# Mutating a minibinder against a hydrogenase formation protein

The target was a hydrogenase formation protein from Alphaproteobacteria.

Target sequence: MTDAPALSARIETAFARIAATRMAGVPVMNPALSVAMRGVHRHGGHWVGVLVTPWFMNLLLLPMTDEGPRRVGEKAALALPSGSYEGIWGHEDELGGYWSCSLFSPMFDFADQETAVATADAALAEIMAAPKPDADDDGMATIWAGNPAVPPPAKTEPAPSPSRRALFGLGQTGPWQAGS

Starting binder sequence: MTEKEFYEILEFFSEKLNEYLFGGKKSLLKKAKKSLEEFLKEFRNEISEEKRDLIKKMIEFFKKQLQ

All structures and changes in binding described here were predicted by computer, and none was measured experimentally.

## Helix 1 and the target's Ser105 loop

Round 1 mutated binder Glu15 to Leu, Lys64 to Arg and Gln65 to Leu. Predicted affinity increased greatly. In helix 1, Glu15 had only grazed target Lys75, whereas Leu15 rested against target Ser105. In helix 3, Arg64 turned a faint contact with target Ala24 into a hydrogen bond to its backbone, and Leu65, like the glutamine before it, only brushed target Arg22.

The binder also shifted. Its Tyr7 reached target Phe108, Glu8 met target Arg164 and Asn18 hydrogen-bonded to target Asn58, while its Phe13 left target Val26, Pro27 and Val28. Firmer contacts from both helices may explain the gain, but no single mutation could be credited. All three were carried forward in what became the current lead.

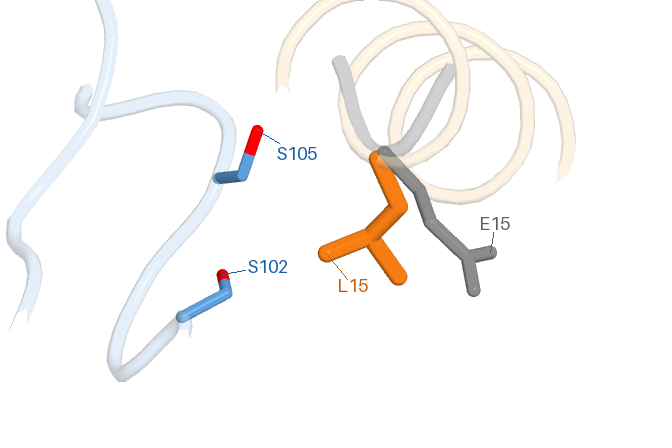
Glu15 to Leu near target Ser102 and Ser105, with the old binder laid onto the new pose; the old side chain is gray, the new one orange and the target's residues blue. Throughout, dashed lines are the polar contacts of just the one model drawn; only those that persist from model to model count as bonds in the text.

Round 2 changed binder Glu11 to Tyr, Ser14 to Asp and Leu15 to Ile, a set predicted to impair binding severely. In the current lead, Glu11 lay against target Pro106 and formed a salt bridge with target Arg164, Ser14 made a backbone hydrogen bond with target Ser105, and Leu15 touched the same serine. The variant could not be placed reliably, so its contacts were unknown. Tyrosine cannot keep a salt bridge, and aspartate and isoleucine tend to suit helices less than leucine does, so several causes were plausible. The variant was dropped.

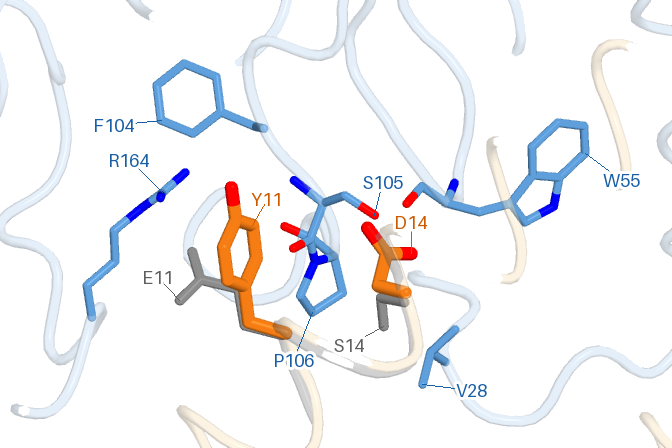
Glu11 to Tyr and Ser14 to Asp, laid onto the earlier design's pose near target Ser105, Pro106 and Arg164.

## The end of helix 1 and its neighbouring contacts

In round 3, binder Gly23 was mutated to Thr, which was predicted to be deleterious. The glycine, at the end of helix 1, had skimmed target Val72, Gly73 and Ile88. Threonine made firmer contact with target Gly73, but the binder moved. Its Phe13 returned to target Val26 and Pro27 and its Leu10 met target Phe108, while its Tyr7, Glu8 and Glu11 lost target Phe108, Arg164 and Pro106, respectively. In this background, the local gain apparently did not pay for the losses further along the helix, and the mutation was set aside.

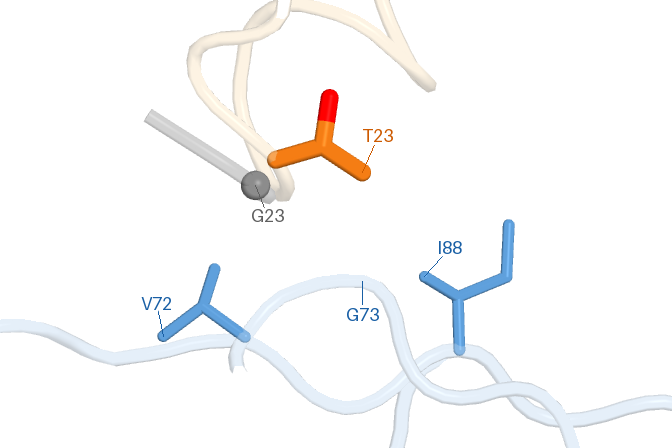
Gly23 to Thr beside target Val72, Gly73 and Ile88.

Round 4 combined binder Met1 to Arg, Phe12 to Ile and Gly24 to Asn. Predicted affinity fell sharply, and no dependable pose emerged. None of the original residues had a persistent contact with the target, so the interface did not explain the result. The binder's own structure may have suffered, since Phe12 sat within helix 1 and Gly24 in the loop just after it, where glycine can allow an unusual backbone turn. The current lead was unchanged.

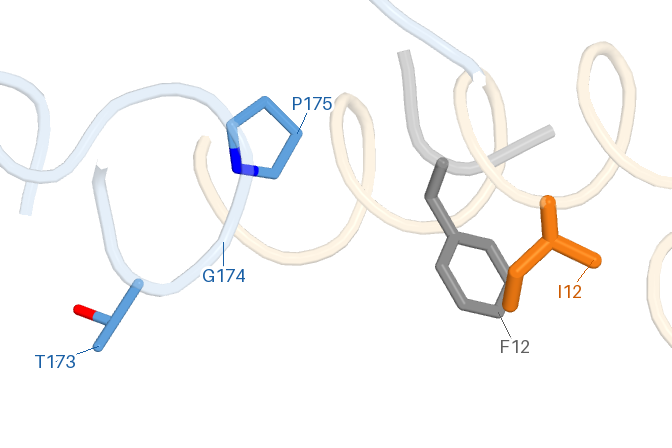
Phe12 to Ile, shown with target Thr173, Gly174 and Pro175.

## The hydrophobic patch around target Met23 and Phe56

For round 5, binder Leu17 went to Trp, Leu21 to Val and Phe22 to Ala. Together they were predicted to be strongly deleterious. Leu17 had leaned on target Met23, and Leu21 on target Ile18, Met23 and Phe56. Phe22 had nestled among target Phe15, Phe56, Asn58, Tyr98 and Ser100. The variant had no trustworthy pose and was discarded. Shrinking two side chains probably left this largely hydrophobic patch underfilled, and tryptophan may have crowded it, though these effects could not be separated.

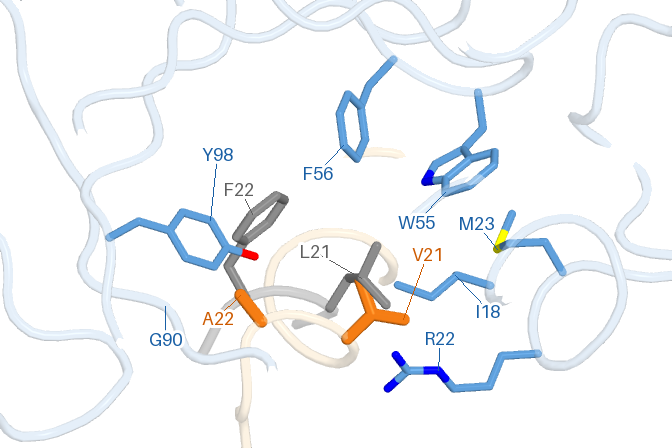
Phe22 to Ala and Leu21 to Val, shown with target Ile18, Met23, Phe56 and Tyr98.

Round 6 tested binder Glu8 to Asp, Leu21 to Val and Phe61 to Ile. The combination was predicted to impair binding heavily and was not kept. Glu8 had touched target Arg164, Leu21 had sat in the hydrophobic patch, and Phe61 in helix 3 had covered target Met23, Gly25, Val26 and Pro27. With the binder's position again uncertain, no new contacts could be read. Aspartate keeps the charge of glutamate but has less reach, as valine has less than leucine. Valine at position 21 had now appeared in two deleterious sets, which made it a suspect without isolating it.

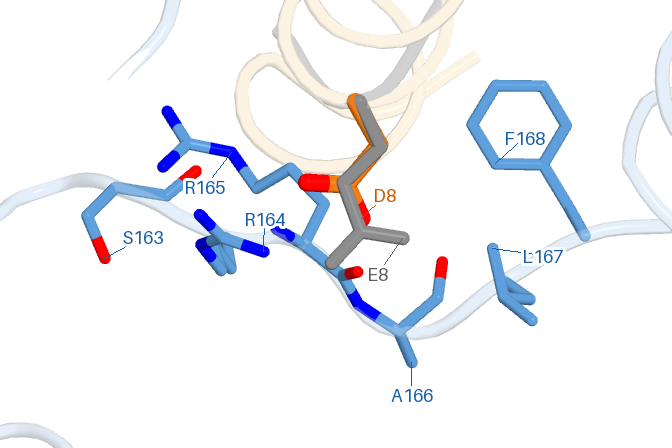
Glu8 to Asp, laid onto the earlier design's pose near target Ser163, Arg164 and Arg165.

## Contacts with target Arg22 and Arg164

Round 7 made a single mutation, binder Leu65 to Asp, and predicted affinity decreased markedly. Leucine had only brushed target Arg22, and aspartate formed no lasting contact at all, despite carrying the opposite charge to the arginine. The binder shifted so that its Leu21 met target Arg22 and made a backbone hydrogen bond with it. Meanwhile its Tyr7 lost target Phe108, Glu11 lost target Pro106, and Ser14 lost its hydrogen bond with target Ser105. The cost seemed to lie in this wider rearrangement, although the faint original contact did not explain what set it off. Leu65 was retained.

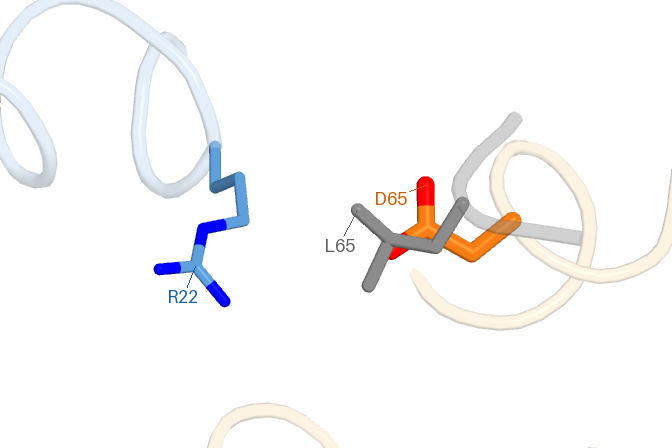
Leu65 to Asp near target Arg22.

Round 8 mutated binder Glu8 to Tyr, Leu17 to Met and Leu65 to Arg. These were predicted to be highly deleterious, and the variant found no well-defined position. The original residues had contacted target Arg164, Met23 and, lightly, Arg22, respectively. Tyrosine removed a negative charge near one target arginine, while Arg65 put a positive charge near another. Poorer charge matching was therefore a possible cause, though the more flexible methionine could also have contributed. The current lead stood.

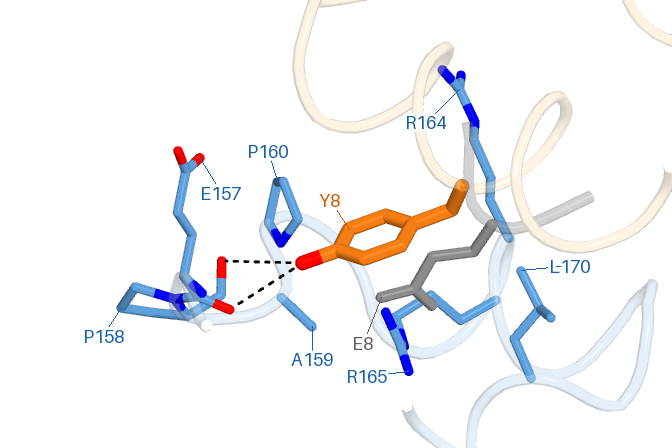
Glu8 to Tyr, shown with target Pro158, Pro160, Arg164 and Arg165.

## Helix 3 and the target's Val26 to Val28 loop

In round 9, binder Gly23 became Thr, Phe43 became Tyr and Leu54 became Phe. The set was predicted to improve binding substantially. Leu54 had touched only target Pro27, whereas the larger Phe54 spanned target Pro27, Val28, Phe108 and Pro175. Thr23 settled against target Val72 and Gly73. In helix 2, Phe43 had grazed target Trp176, and Tyr43 made no consistent contact.

In the shifted pose, binder Phe6 and Leu10 met target Trp176, and binder Asn18 switched its hydrogen bond from target Asn58 to Trp55. Binder Ile9 left target Phe168, and Ser14 lost its backbone hydrogen bond with target Ser105. An aromatic ring bridging neighbouring hydrophobic surfaces was an appealing explanation, but it was not tested alone. Because Thr23 by itself had been predicted to be deleterious, its companions either outweighed its cost or changed how it fitted. All three mutations entered the current lead.

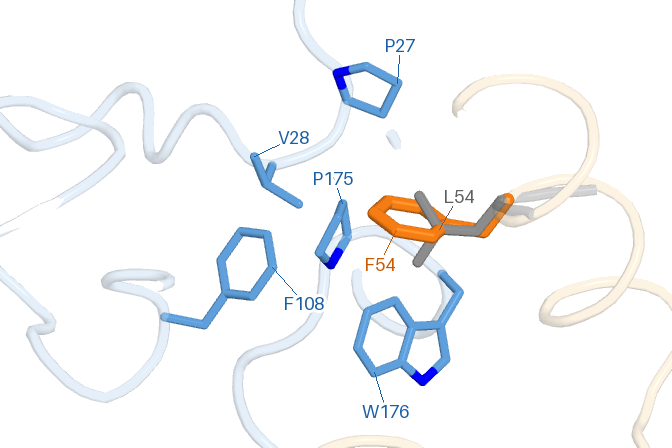
Leu54 to Phe near target Pro27, Val28, Phe108 and Pro175, with the old binder laid onto the new pose.

Round 10 introduced binder Glu3 to Lys, Phe6 to Asn and Met58 to Lys. Predicted affinity dropped steeply, and the variant was rejected. Glu3 had hydrogen-bonded to target Gln177, Phe6 had lain against target Leu167 and Trp176, and Met58 had covered target Pro27 and Val28. No reliable pose was available for comparison. Putting polar or charged groups at two hydrophobic contacts was probably costly, since such groups must shed water to be buried, and the charge reversal at position 3 may have added to the loss.

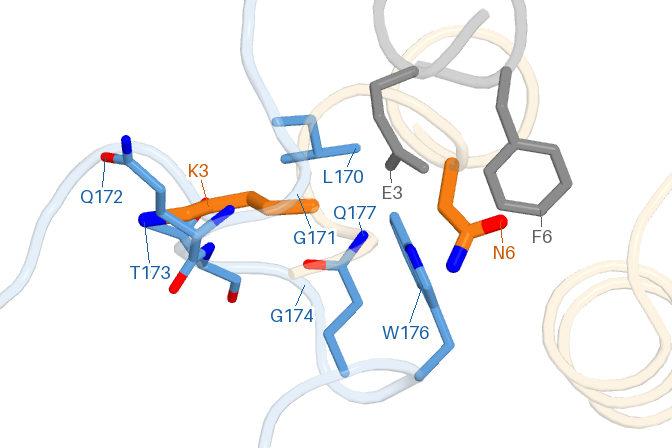
Glu3 to Lys and Phe6 to Asn, laid onto the earlier design's pose near target Leu170, Trp176 and Gln177.

Round 11 changed binder Phe61 to Ser, which was predicted to be beneficial. The ring had contacted target Met23, Gly25, Val26 and Pro27, and serine kept only Val26. As the pose adjusted, binder Leu65 came to rest on target Arg22 and binder Leu21 left target Ile18. The smaller contact area did not itself explain the gain. A compact side chain may have let helix 3 settle more comfortably against the loop, in a way that the bulkier phenylalanine, or the isoleucine of round 6, might not allow. Ser61 joined the current lead.

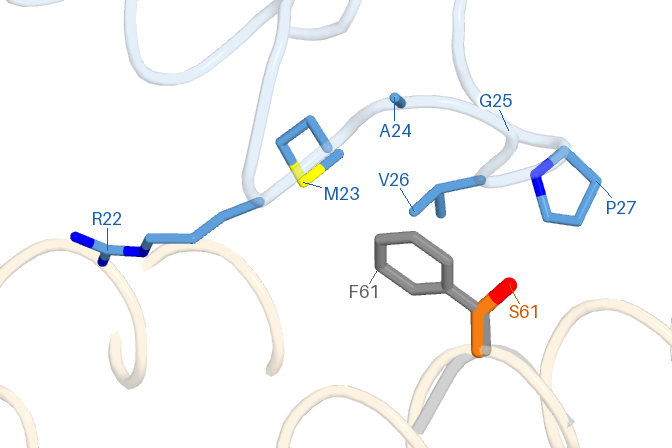
Phe61 to Ser beside the target stretch from Arg22 to Pro27.

## The target's strands and the flanking loops

Round 12 mutated binder Leu15 to Phe, Thr23 to Ile and Phe54 to Met, and was predicted to impair binding greatly. Phe15 only grazed target Ser105, where leucine had sat firmly. Ile23 added target Gly73 and Ile88 to the threonine's contact with Val72, but Met54 kept only target Pro27, giving up Val28 and Phe108. The binder moved, separating its Ser14 from target Ser105 and its Glu19 from target Ile88, and breaking the hydrogen bond from its Lys25 to the backbone of target Val72. The losses fitted a useful role for Leu15 and Phe54, without showing which mutation mattered most. None was kept.

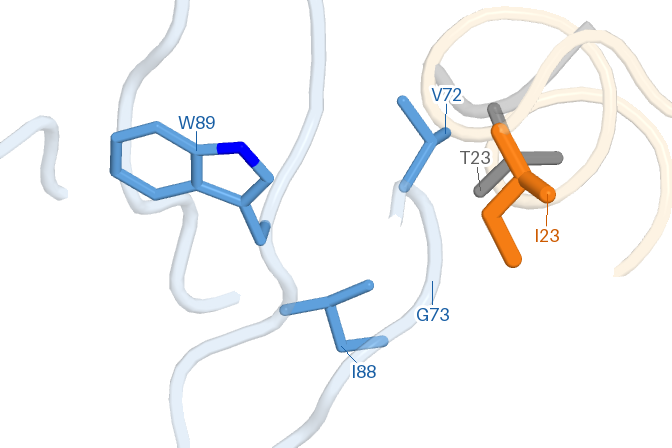
Thr23 to Ile beside target Val72, Gly73, Ile88 and Trp89.

In round 13, binder Phe22 went to Ile, Glu37 to Gln and Lys57 to Glu. Predicted affinity decreased. Ile22 preserved the contacts with target Phe56 and Ser100 and the backbone-to-backbone hydrogen bond with target His91, but traded target Phe15 for Tyr98. Position 37 stayed clear of the target, and position 57 touched target Pro27 with either charge. With a shift in pose, binder Ser14 regained its backbone hydrogen bond with target Ser105, while Asn18 lost its bond to target Trp55. Isoleucine may have filled the aromatic site less well, though the charge changes could also have mattered. The current lead stayed in place.

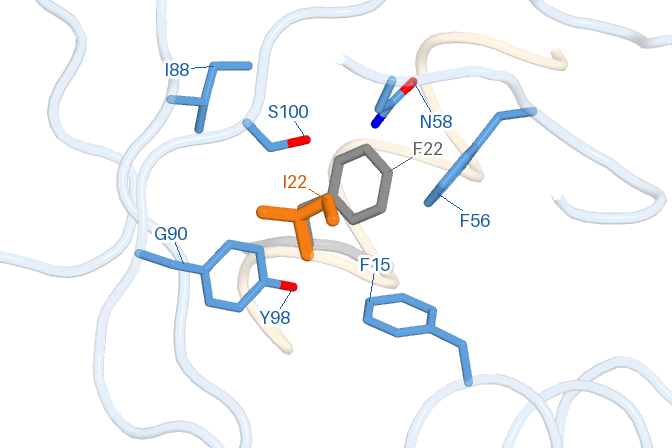
Phe22 to Ile among target Phe15, Phe56, Tyr98 and Ser100.

Round 14 combined binder Glu11 to Gln, Ser14 to Glu and Phe22 to Leu, which were predicted to be deleterious. Gln11 touched target Pro106 but lacked the salt bridge that Glu11 had been making with target Arg165. Glu14 hydrogen-bonded to target Ser105 and also reached Val28 and Pro106, and binder Leu21 gained target Arg22. Leu22 kept target Ser100 and the backbone bond with His91, but exchanged target Phe15 and Phe56 for Ile88, Gly90 and Tyr98. The added contacts apparently did not make up for the lost charge pair, the lost aromatic contacts, or both. The set was dropped.

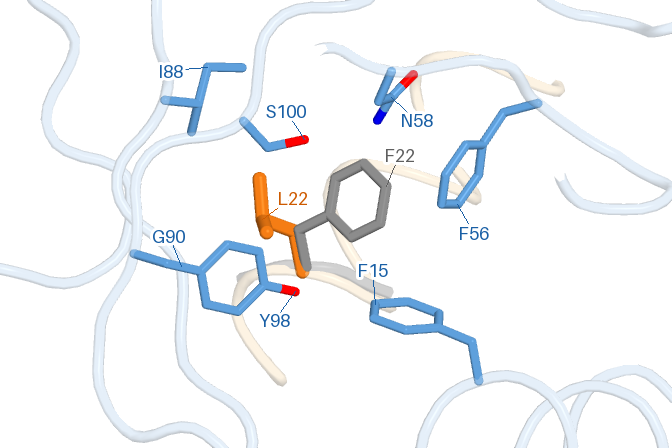
Phe22 to Leu, shown with target Phe15, Phe56, Ile88, Gly90, Tyr98 and Ser100.

Round 15 mutated binder Met58 to Leu and was predicted to be neutral. Methionine had touched target Pro27 and Val28, while leucine touched only Pro27. This suggested that another hydrophobic side chain of similar size could serve here, even without reaching Val28. Met58 was kept.

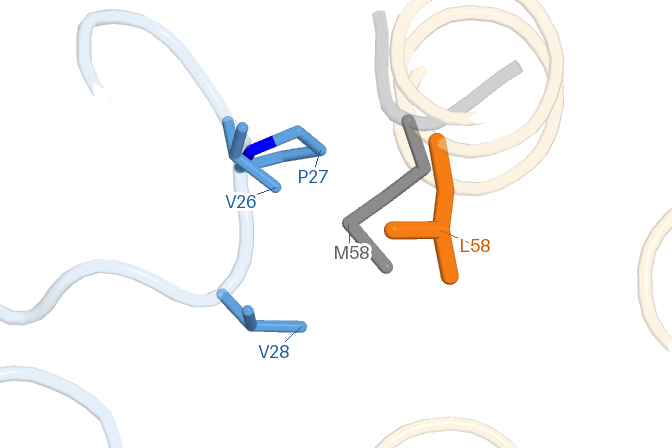
Met58 to Leu beside target Val26, Pro27 and Val28.

## What the target wants from a binder

The best design came from round 11 and carried Leu15, Thr23, Tyr43, Phe54, Ser61, Arg64 and Leu65. Its interface was modelled with confidence, and its predicted affinity was far above that of the starting binder.

Final binder sequence: MTEKEFYEILEFFSLKLNEYLFTGKKSLLKKAKKSLEEFLKEYRNEISEEKRDFIKKMIESFKRLLQ

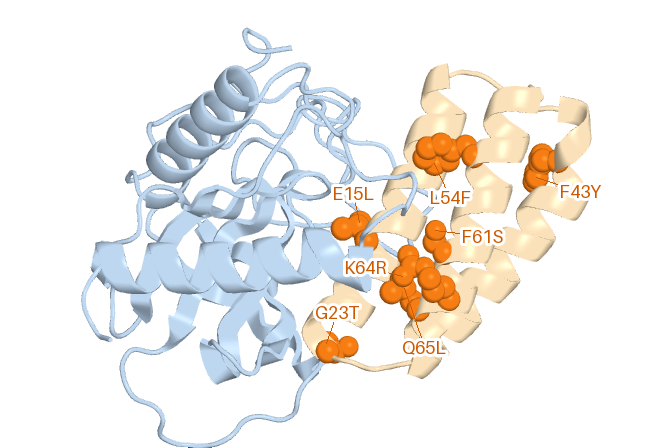
The whole final complex, with the target pale blue, the binder pale orange and the side chains that differ from the start as orange spheres.

Along binder helix 1, the predictions favored hydrophobic side chains at positions 17, 21 and 22: leucines against target Met23, and a phenylalanine against target Phe15 and Phe56. They also favored Tyr7 over target Pro106 and Phe108, Ser14 and Leu15 at target Ser105, and Asn18 hydrogen-bonding to target Trp55 and Ser105. Glutamates at binder positions 8 and 11 suited target Arg164 and Arg165. Most of these preferences rested on modelled contacts and grouped mutations, so they were tentative.

Along binder helix 3, the predictions favored an aromatic residue at 54, bridging target Pro27, Val28 and Phe108, with methionine or leucine at 58 and a small serine at 61. Binder Arg64 supplied hydrogen bonds to the backbone of target Arg22 and Ala24, and Leu65 rested on target Arg22.

The predictions argued against aspartate at binder position 65, and against threonine at 23 without its round 9 partners. Less directly, they disfavored shrinking positions 21 and 22, placing polar groups at 6 and 58, and removing the negative charges at 8 and 11. Extra contacts at one position did not reliably raise predicted affinity, and a change had to be judged by how both helices then sat on the target.